User: The target is a bacterial ChrR-like cupin domain-containing protein.

Target sequence: MSTVPTNQLELIVADSSRLPWDILEVPQIEAKIPVKVLFSDPDTGMEVFLIRYAAGFTNTWHTHPHAHGMYVLDGVLNTHKGEYGPGSFVWFPEGGWMEHGATADNDCTIIFITNKPFAICYEVDDDHPYPIHS

Starting nanobody, numbered sequentially along the chain: EVQLVESGGGTVQPGGSLRLSCEVSGTITINNVLGWDRQAPGKQRELVATIGYFGYTKYADSVKGRFAISRDKDKNTVYLEMNNLKPEDTAVYYCDVRDNRDTDYGKPLSWGQGTQVTVSS

The two are predicted to dock like this:
């Protein structure tokens, strides 16, 4: 008989096919971005989202008080520094301004992972964590 | 311009349960965290529980496993389910909104008038 540990790790699982789409409303750019929350870590504030950018959508110039990664599942991620297809992982370090979204012809679906609690600040907002100009 | 109105407080015996409600008016963004603080007579205000825009929750150690925070986005309402209440849970409970960009949870941006919870035998 095999000996199996009795103090086994409990897993936290999100099946995205069973999760409803939620909406991130972004009044600063009059946008509604479909999101599925896959995980939120209470210890670090790390959050993992599935995000769908509609074709032609650009999340215009914004900054975060955290870093994040994007893994491209489908479509092409269009950023201020280039375009990245499925299987690409793009790391957005903390400290600067960015824009990204889908290309004109296709939706883009990504996994989005933060290293801290999610927050976002647009040019029109009053309290920027990082200056627009250096 | 965010307004918060608490209700559901009352008097219960130890081991009892209460559900607090907080109606939120105004715009809540992804940069905000909603939550509950409490203040007992002669004590400092303390954070009890928070819930983020998408449901990320955090609890004070003293209430973990007994309290549950939740949100109904359609009603723009935050709840605090309080179970297995103890005399030390007696306090005025305040619903509040905070800036999510501060991971240590600074001072609330706005809060309500409070609702009294009394746990007595």
């Amino acid at each position: 008989m095999s000996t199996v540990p009795t103090n086994q790790l409990e897993l936290i699982v999100a099946d995205s096919s069973r999760l409803p789409w939620d909406i991130l409303e972004v009044p600063q750019i009059e946008a509604k971005i479909p999101v599925k929350v896959l995980f939120s870590d209470p210890d670090t504030g790390m959050e993992v989202f599935l995000i769908r950018y509609a074709a032609g959508f650009t999340n215009t110039w914004h900054t975060h008080p955290h870093a994040h990664g994007m893994y491209v599942l489908d479509g092409v991620l269009n950023t201020h520094k280039g375009e990245y297809g499925p299987g690409s992982f793009v790391w957005f370090p903390e400290g600067g301004w960015m824009e990204h979204g889908a290309t004109a012809d296709n939706d883009c679906t990504i996994i989005f992972i933060t290293n801290k609690p999610f927050a976002i600040c647009y040019e029109v907002d009053d309290d920027h964590p990082y200056p627009i100009h250096s | 311009e965010v307004q918060l109105v608490e209700s559901g407080g009352g008097t219960v015996q130890p081991g009892g349960s209460l559900r607090l409600s907080c109606e939120v008016s105004g715009t809540i963004t992804i940069n905000n965290v909603l939550g509950w603080d409490r203040q007992a007579p002669g004590k400092q205000r303390e954070l009890v529980a928070t819930i983020g825009y998408f449901g990320y929750t955090k609890y004070a150690d003293s209430v973990k496993g007994r309290f549950a925070i939740s949100r109904d986005k359609d009603k723009n309402t935050v709840y605090l389910e309080m179970n297995n209440l103890k005399p030390e849970d007696t306090a005025v409970y305040y619903c509040d909104v905070r800036d999510n960009r501060d991971t240590d949870y600074g001072k609330p941006l706005s809060w309500g008038q409070g609702t009294q919870v009394t746990v007595s035998s």

Reply: All structures and binding effects discussed here come from computation, not experiment.

User: What does F to N at position 54 of the binder do?

Reply: Computed binding goes down sharply. F54, in the binder's CDR2 loop, rests against the target's L24, V37 and F49, whereas the N54 candidate has no reliable predicted placement. A small polar amide is probably a poor substitute for an aromatic ring on this hydrophobic patch. The starting design remains the reference, the best so far.

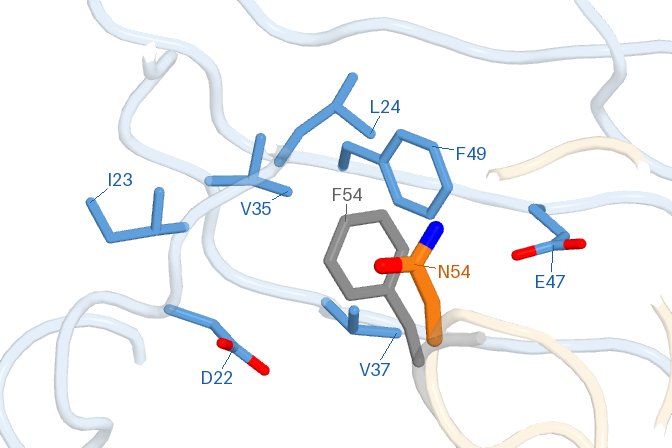
F to N at position 54, overlaid on the reference pose, with the old side chain gray, the new one orange and target residues, including L24, V37 and F49, blue. Dashes in these pictures mark polar contacts in a single prediction; the text follows the consensus of the predictions, so the two can differ.

User: How about N to R at position 100 with R to N at position 101?

Reply: This candidate ranks far lower. In the reference's CDR3, N100 hydrogen-bonds to the backbone of target F118, while R101 only grazes target A119, C121 and D127. After the swap, the binding geometry is uncertain. Losing that hydrogen bond could be responsible, but the two substitutions cannot be separated.

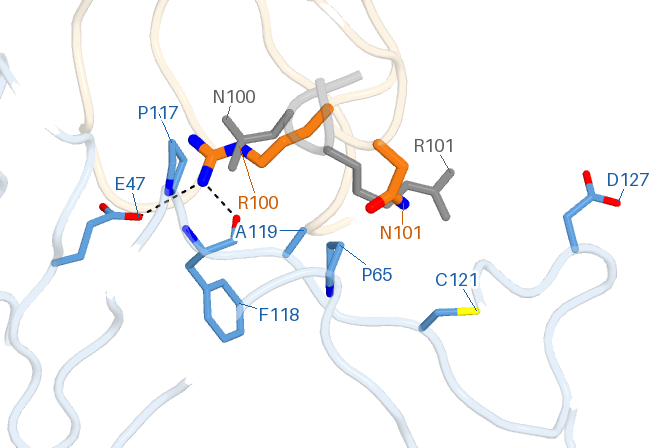
N to R at position 100 and R to N at position 101, with target F118, A119, C121 and D127.

User: And Y to F at position 53 with F to N at position 54?

Reply: The pair is predicted to diminish binding greatly. Binder Y53, in CDR2, normally lies against target L24 and hydrogen-bonds to the backbone of E25, but this candidate cannot be placed reliably. Since N54 alone causes a large drop, the cost of removing the tyrosine hydroxyl is unknown.

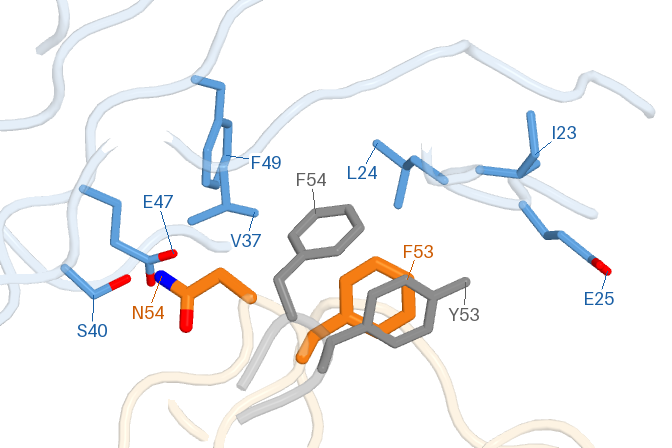
Y to F at position 53 and F to N at position 54, overlaid on the reference pose near target L24, E25, V37 and F49.

User: What happens with T to R at position 57?

Reply: Computed binding is essentially unchanged, so the reference stays. Both threonine and arginine merely brush target P42. This CDR2 position seems too peripheral for the added length and charge to matter.

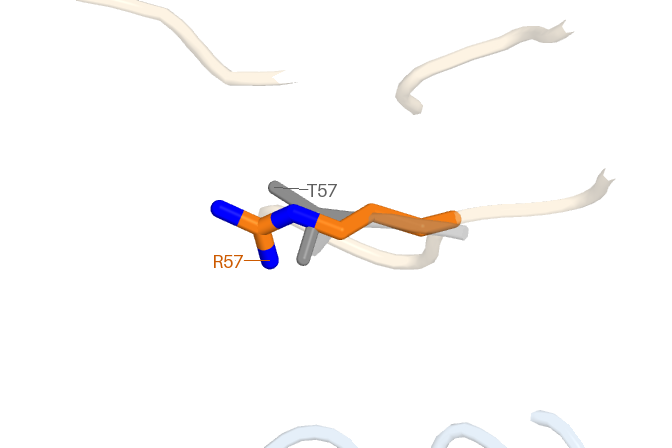
T to R at position 57, with no target residue close enough to be drawn.

User: What comes of Y to M at position 53 with F to R at position 54?

Reply: Computed binding goes down steeply. Both binder rings that cover target L24 are gone, along with the residue bonded to the E25 backbone, and no dependable pose emerges. A charged arginine probably suits the hydrophobic patch poorly, though the methionine may share the blame.

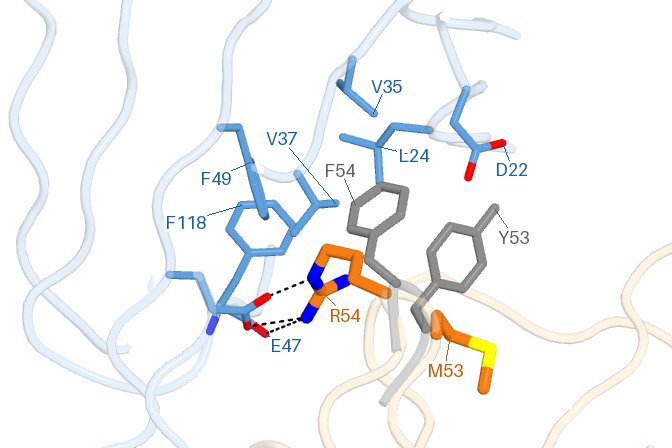
Y to M at position 53 and F to R at position 54, with target L24, V37 and F49.

User: What about Y to F at position 56 with T to S at position 103?

Reply: It ranks about level with the reference and is not kept. Binder Y56, in CDR2, contacts target P42 and G45, and F56 adds D41 and P117, so more contacts bring no evident gain here. The hydroxyl appears dispensable. At position 103 in CDR3, neither side chain touches the target consistently.

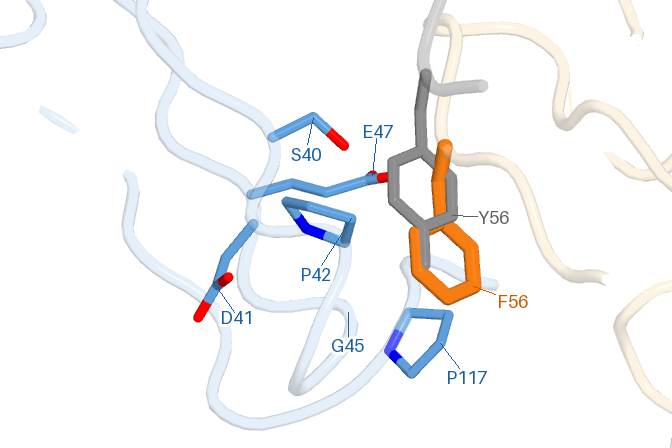
Y to F at position 56, with target D41, P42, G45 and P117.

User: And Y to V at position 56?

Reply: Computed binding goes up, and this candidate becomes the reference. Valine sits against target S40, where tyrosine reaches P42 and G45. The pose also shifts: binder N31, in CDR1, gains contact with target A119, and binder K58 with target P42. The smaller side chain may let the nanobody settle more favorably, so the benefit could lie largely outside position 56.

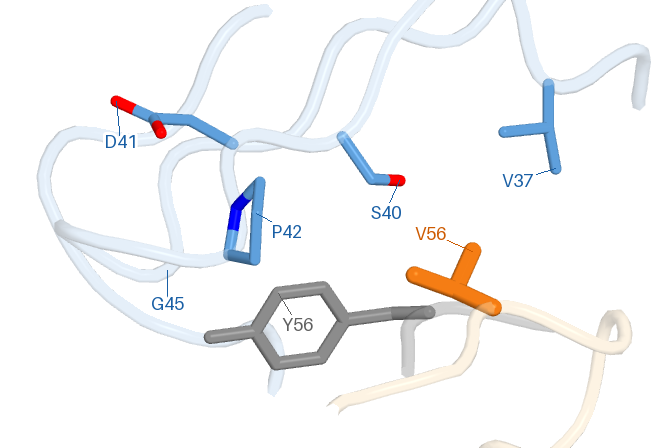
Y to V at position 56, with target S40, P42 and G45.

User: How does R to V at position 101 with D to L at position 102 fare?

Reply: It ranks higher, and both substitutions pass into the new reference. In the shifted pose, R101 leans on target P65 and A119, while V101 meets C121. Binder D102 has no consistent partner, but L102 lies against target D127. Removing a negative charge near that aspartate while adding a contact could explain the gain, although neither substitution is tested alone.

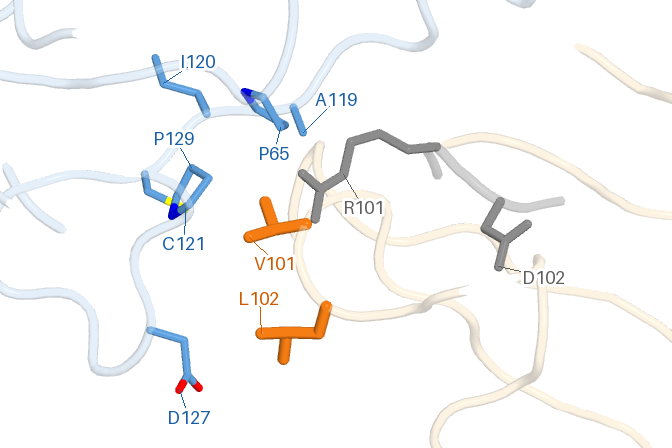
R to V at position 101 and D to L at position 102, with the earlier binder overlaid on the new pose near target P65, A119, C121 and D127.

User: What about K to L at position 58 with V to R at position 101?

Reply: This combination is predicted to boost binding and becomes the reference, retaining V56 and L102. In CDR2, K58 by now only skims target P42, whereas L58 rests on it, a natural pairing of nonpolar groups. The restored R101 trades valine's contact with target C121 for a salt bridge to D127 and contact with P129. Binder N100 and Y105 also come up against target P117. Arginine makes no such bridge in the earlier references, so its role seems to depend on its surroundings. Either substitution, or both, could supply the gain.

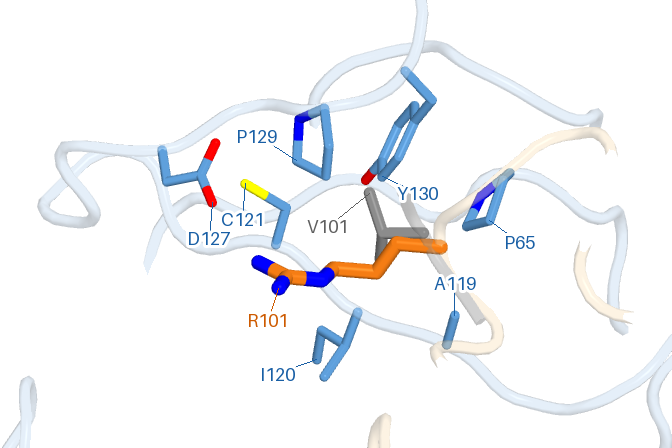
V to R at position 101, with target C121, D127 and P129.

User: What follows from F to N at position 54 with N to K at position 100?

Reply: Computed binding goes down a long way. In the reference, F54 nestles among target D22, L24, V35 and V37, and N100 touches P117 while bonding to the F118 backbone. The candidate alters both sites and has no trustworthy pose. N54 is damaging by itself in the starting design, so this says little about lysine.

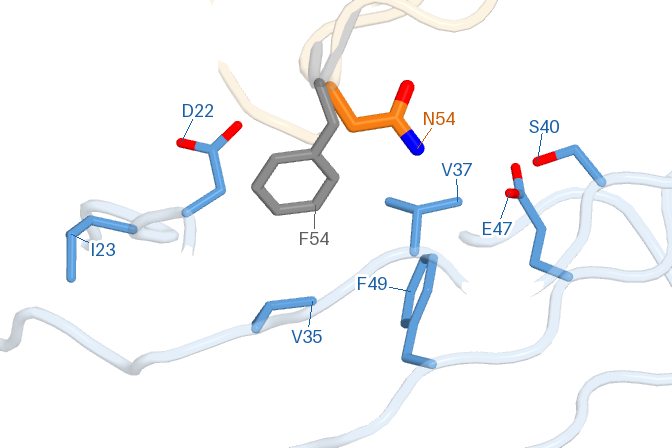
F to N at position 54, overlaid on the reference pose near target D22, V35 and V37.

User: And I to L at position 30 with V to D at position 56?

Reply: The candidate ranks much lower. Binder I30, in CDR1, lies against target L24 and F118, and V56 lightly touches target V37 and S40. With both replaced, the placement is unreliable. Aspartate may be costly beside a partly nonpolar surface, or leucine's different branching may spoil the fit; the result does not distinguish these.

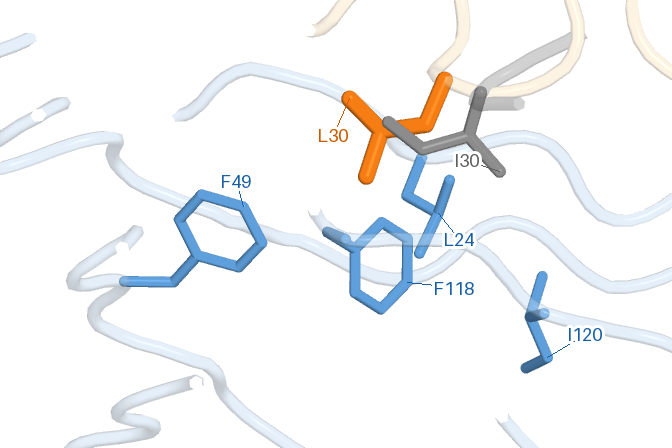
I to L at position 30, with target L24, F49, F118 and I120.

User: How about V to E at position 56 with L to Q at position 58?

Reply: These substitutions are predicted to diminish binding severely. They put a charge beside target V37 and S40 and a polar amide where leucine covers target P42, and the resulting complex is too uncertain to read contacts from. Both acids tried at position 56 accompany large losses, which suggests that negative charge is unwelcome there, but each comes with a second substitution.

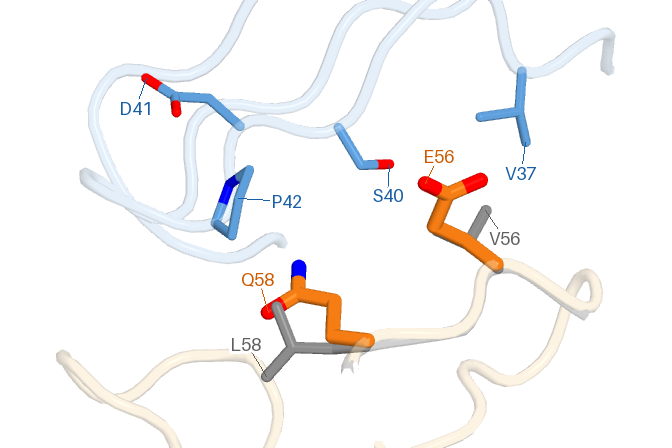
V to E at position 56 and L to Q at position 58, overlaid on the reference pose near target V37, S40 and P42.

User: What does N to Y at position 31 with F to Y at position 54 do?

Reply: Computed binding goes down heavily. Binder N31 fits against target A119 and I120 and hydrogen-bonds to the I120 backbone, an arrangement a bulky tyrosine might disrupt. At position 54 the ring survives, but it brings a hydroxyl toward target L24, V35 and V37. Without a dependable pose, either explanation remains possible.

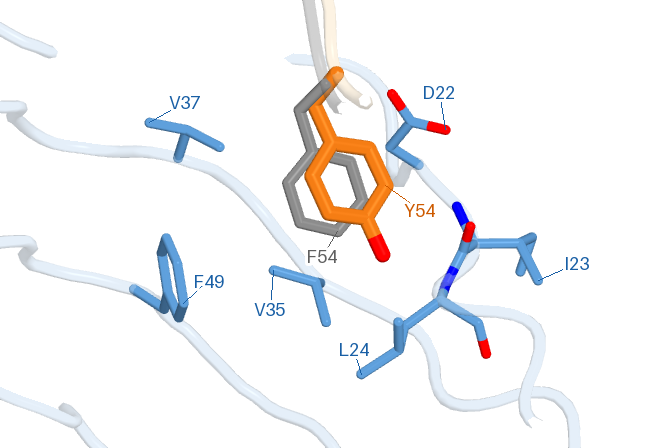
F to Y at position 54, overlaid on the reference pose near target D22, L24, V35 and V37.

User: And F to K at position 54 with R to L at position 101?

Reply: It ranks far lower than the reference. Lysine brings a charge to the hydrophobic patch around target L24, and leucine cannot form arginine's salt bridge with target D127. No convincing placement is found, as with every other candidate so far that replaces F54.

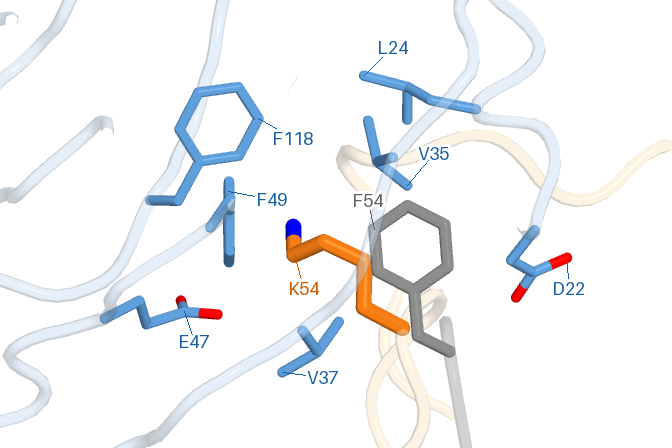
F to K at position 54, with target D22, L24, V35 and V37.

User: What happens with Y to R at position 53 and R to A at position 101?

Reply: Computed binding goes down sharply. R53 forms a salt bridge with target D22 and a hydrogen bond to the I23 backbone, replacing tyrosine's contacts with L24 and E25. A101 loses the bridge to target D127 and only grazes P65, A119, C121 and P129. Elsewhere, binder I30 gains target I120, and binder F54 gains target F49 and F118 while leaving D22. Binder N100 and Y105 both lose target P117. The new contacts apparently fail to repay the lost ones, so a fresh salt bridge is no guarantee of a better design.

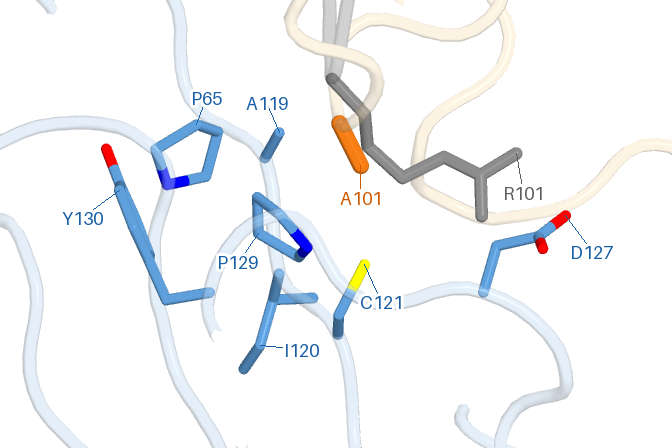
R to A at position 101, with target P65, A119, C121, D127 and P129.

User: What about Y to L at position 53 with R to Y at position 101?

Reply: The pair is predicted to diminish binding greatly. Leucine lacks the flat ring that Y53 lays on target L24, and tyrosine lacks the charge that R101 offers target D127. Those losses are plausible causes, but the pose is uncertain and their shares are unknown.

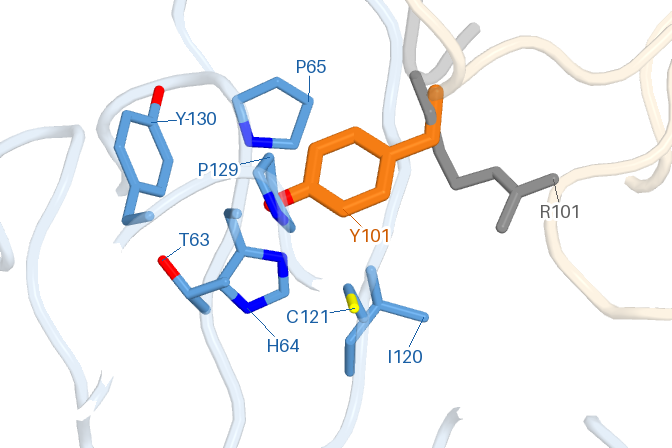
R to Y at position 101, with target P65, C121, P129 and Y130.

User: Which design is best overall, and what does this target want from a binder?

Reply: The best is the current reference, which ranks far higher than the start and has a confidently predicted interface. It carries Y to V at position 56, K to L at position 58 and D to L at position 102, with arginine restored at 101.

Its sequence is: EVQLVESGGGTVQPGGSLRLSCEVSGTITINNVLGWDRQAPGKQRELVATIGYFGVTLYADSVKGRFAISRDKDKNTVYLEMNNLKPEDTAVYYCDVRDNRLTDYGKPLSWGQGTQVTVSS

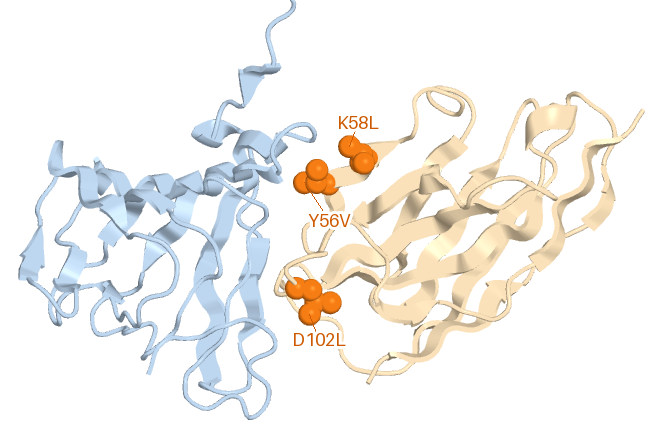
The whole final complex, with the target pale blue, the binder pale orange and the side chains that differ from the start as orange spheres.

The predictions favor a hydrophobic cover for the target's L24, V35, V37 and F118, supplied by binder I30, Y53 and F54. The case is strongest for phenylalanine at 54, the only one of these replaced on its own. They also favor keeping the hydrogen bonds to the target's backbone, from Y53 to E25 and from the compact asparagines N31 and N100 to I120 and F118.

Around that core, the favored design has a small nonpolar valine at 56, leucine at 58 against target P42, and Y105 against target P117. It pairs a positive arginine at 101 with target D127 and has an uncharged leucine at 102.

The predictions argue against polar or charged residues at 54. More tentatively, because the evidence comes from paired substitutions, they disfavor acids at 56, larger side chains at 31 and 100, and giving up Y53 and R101 together.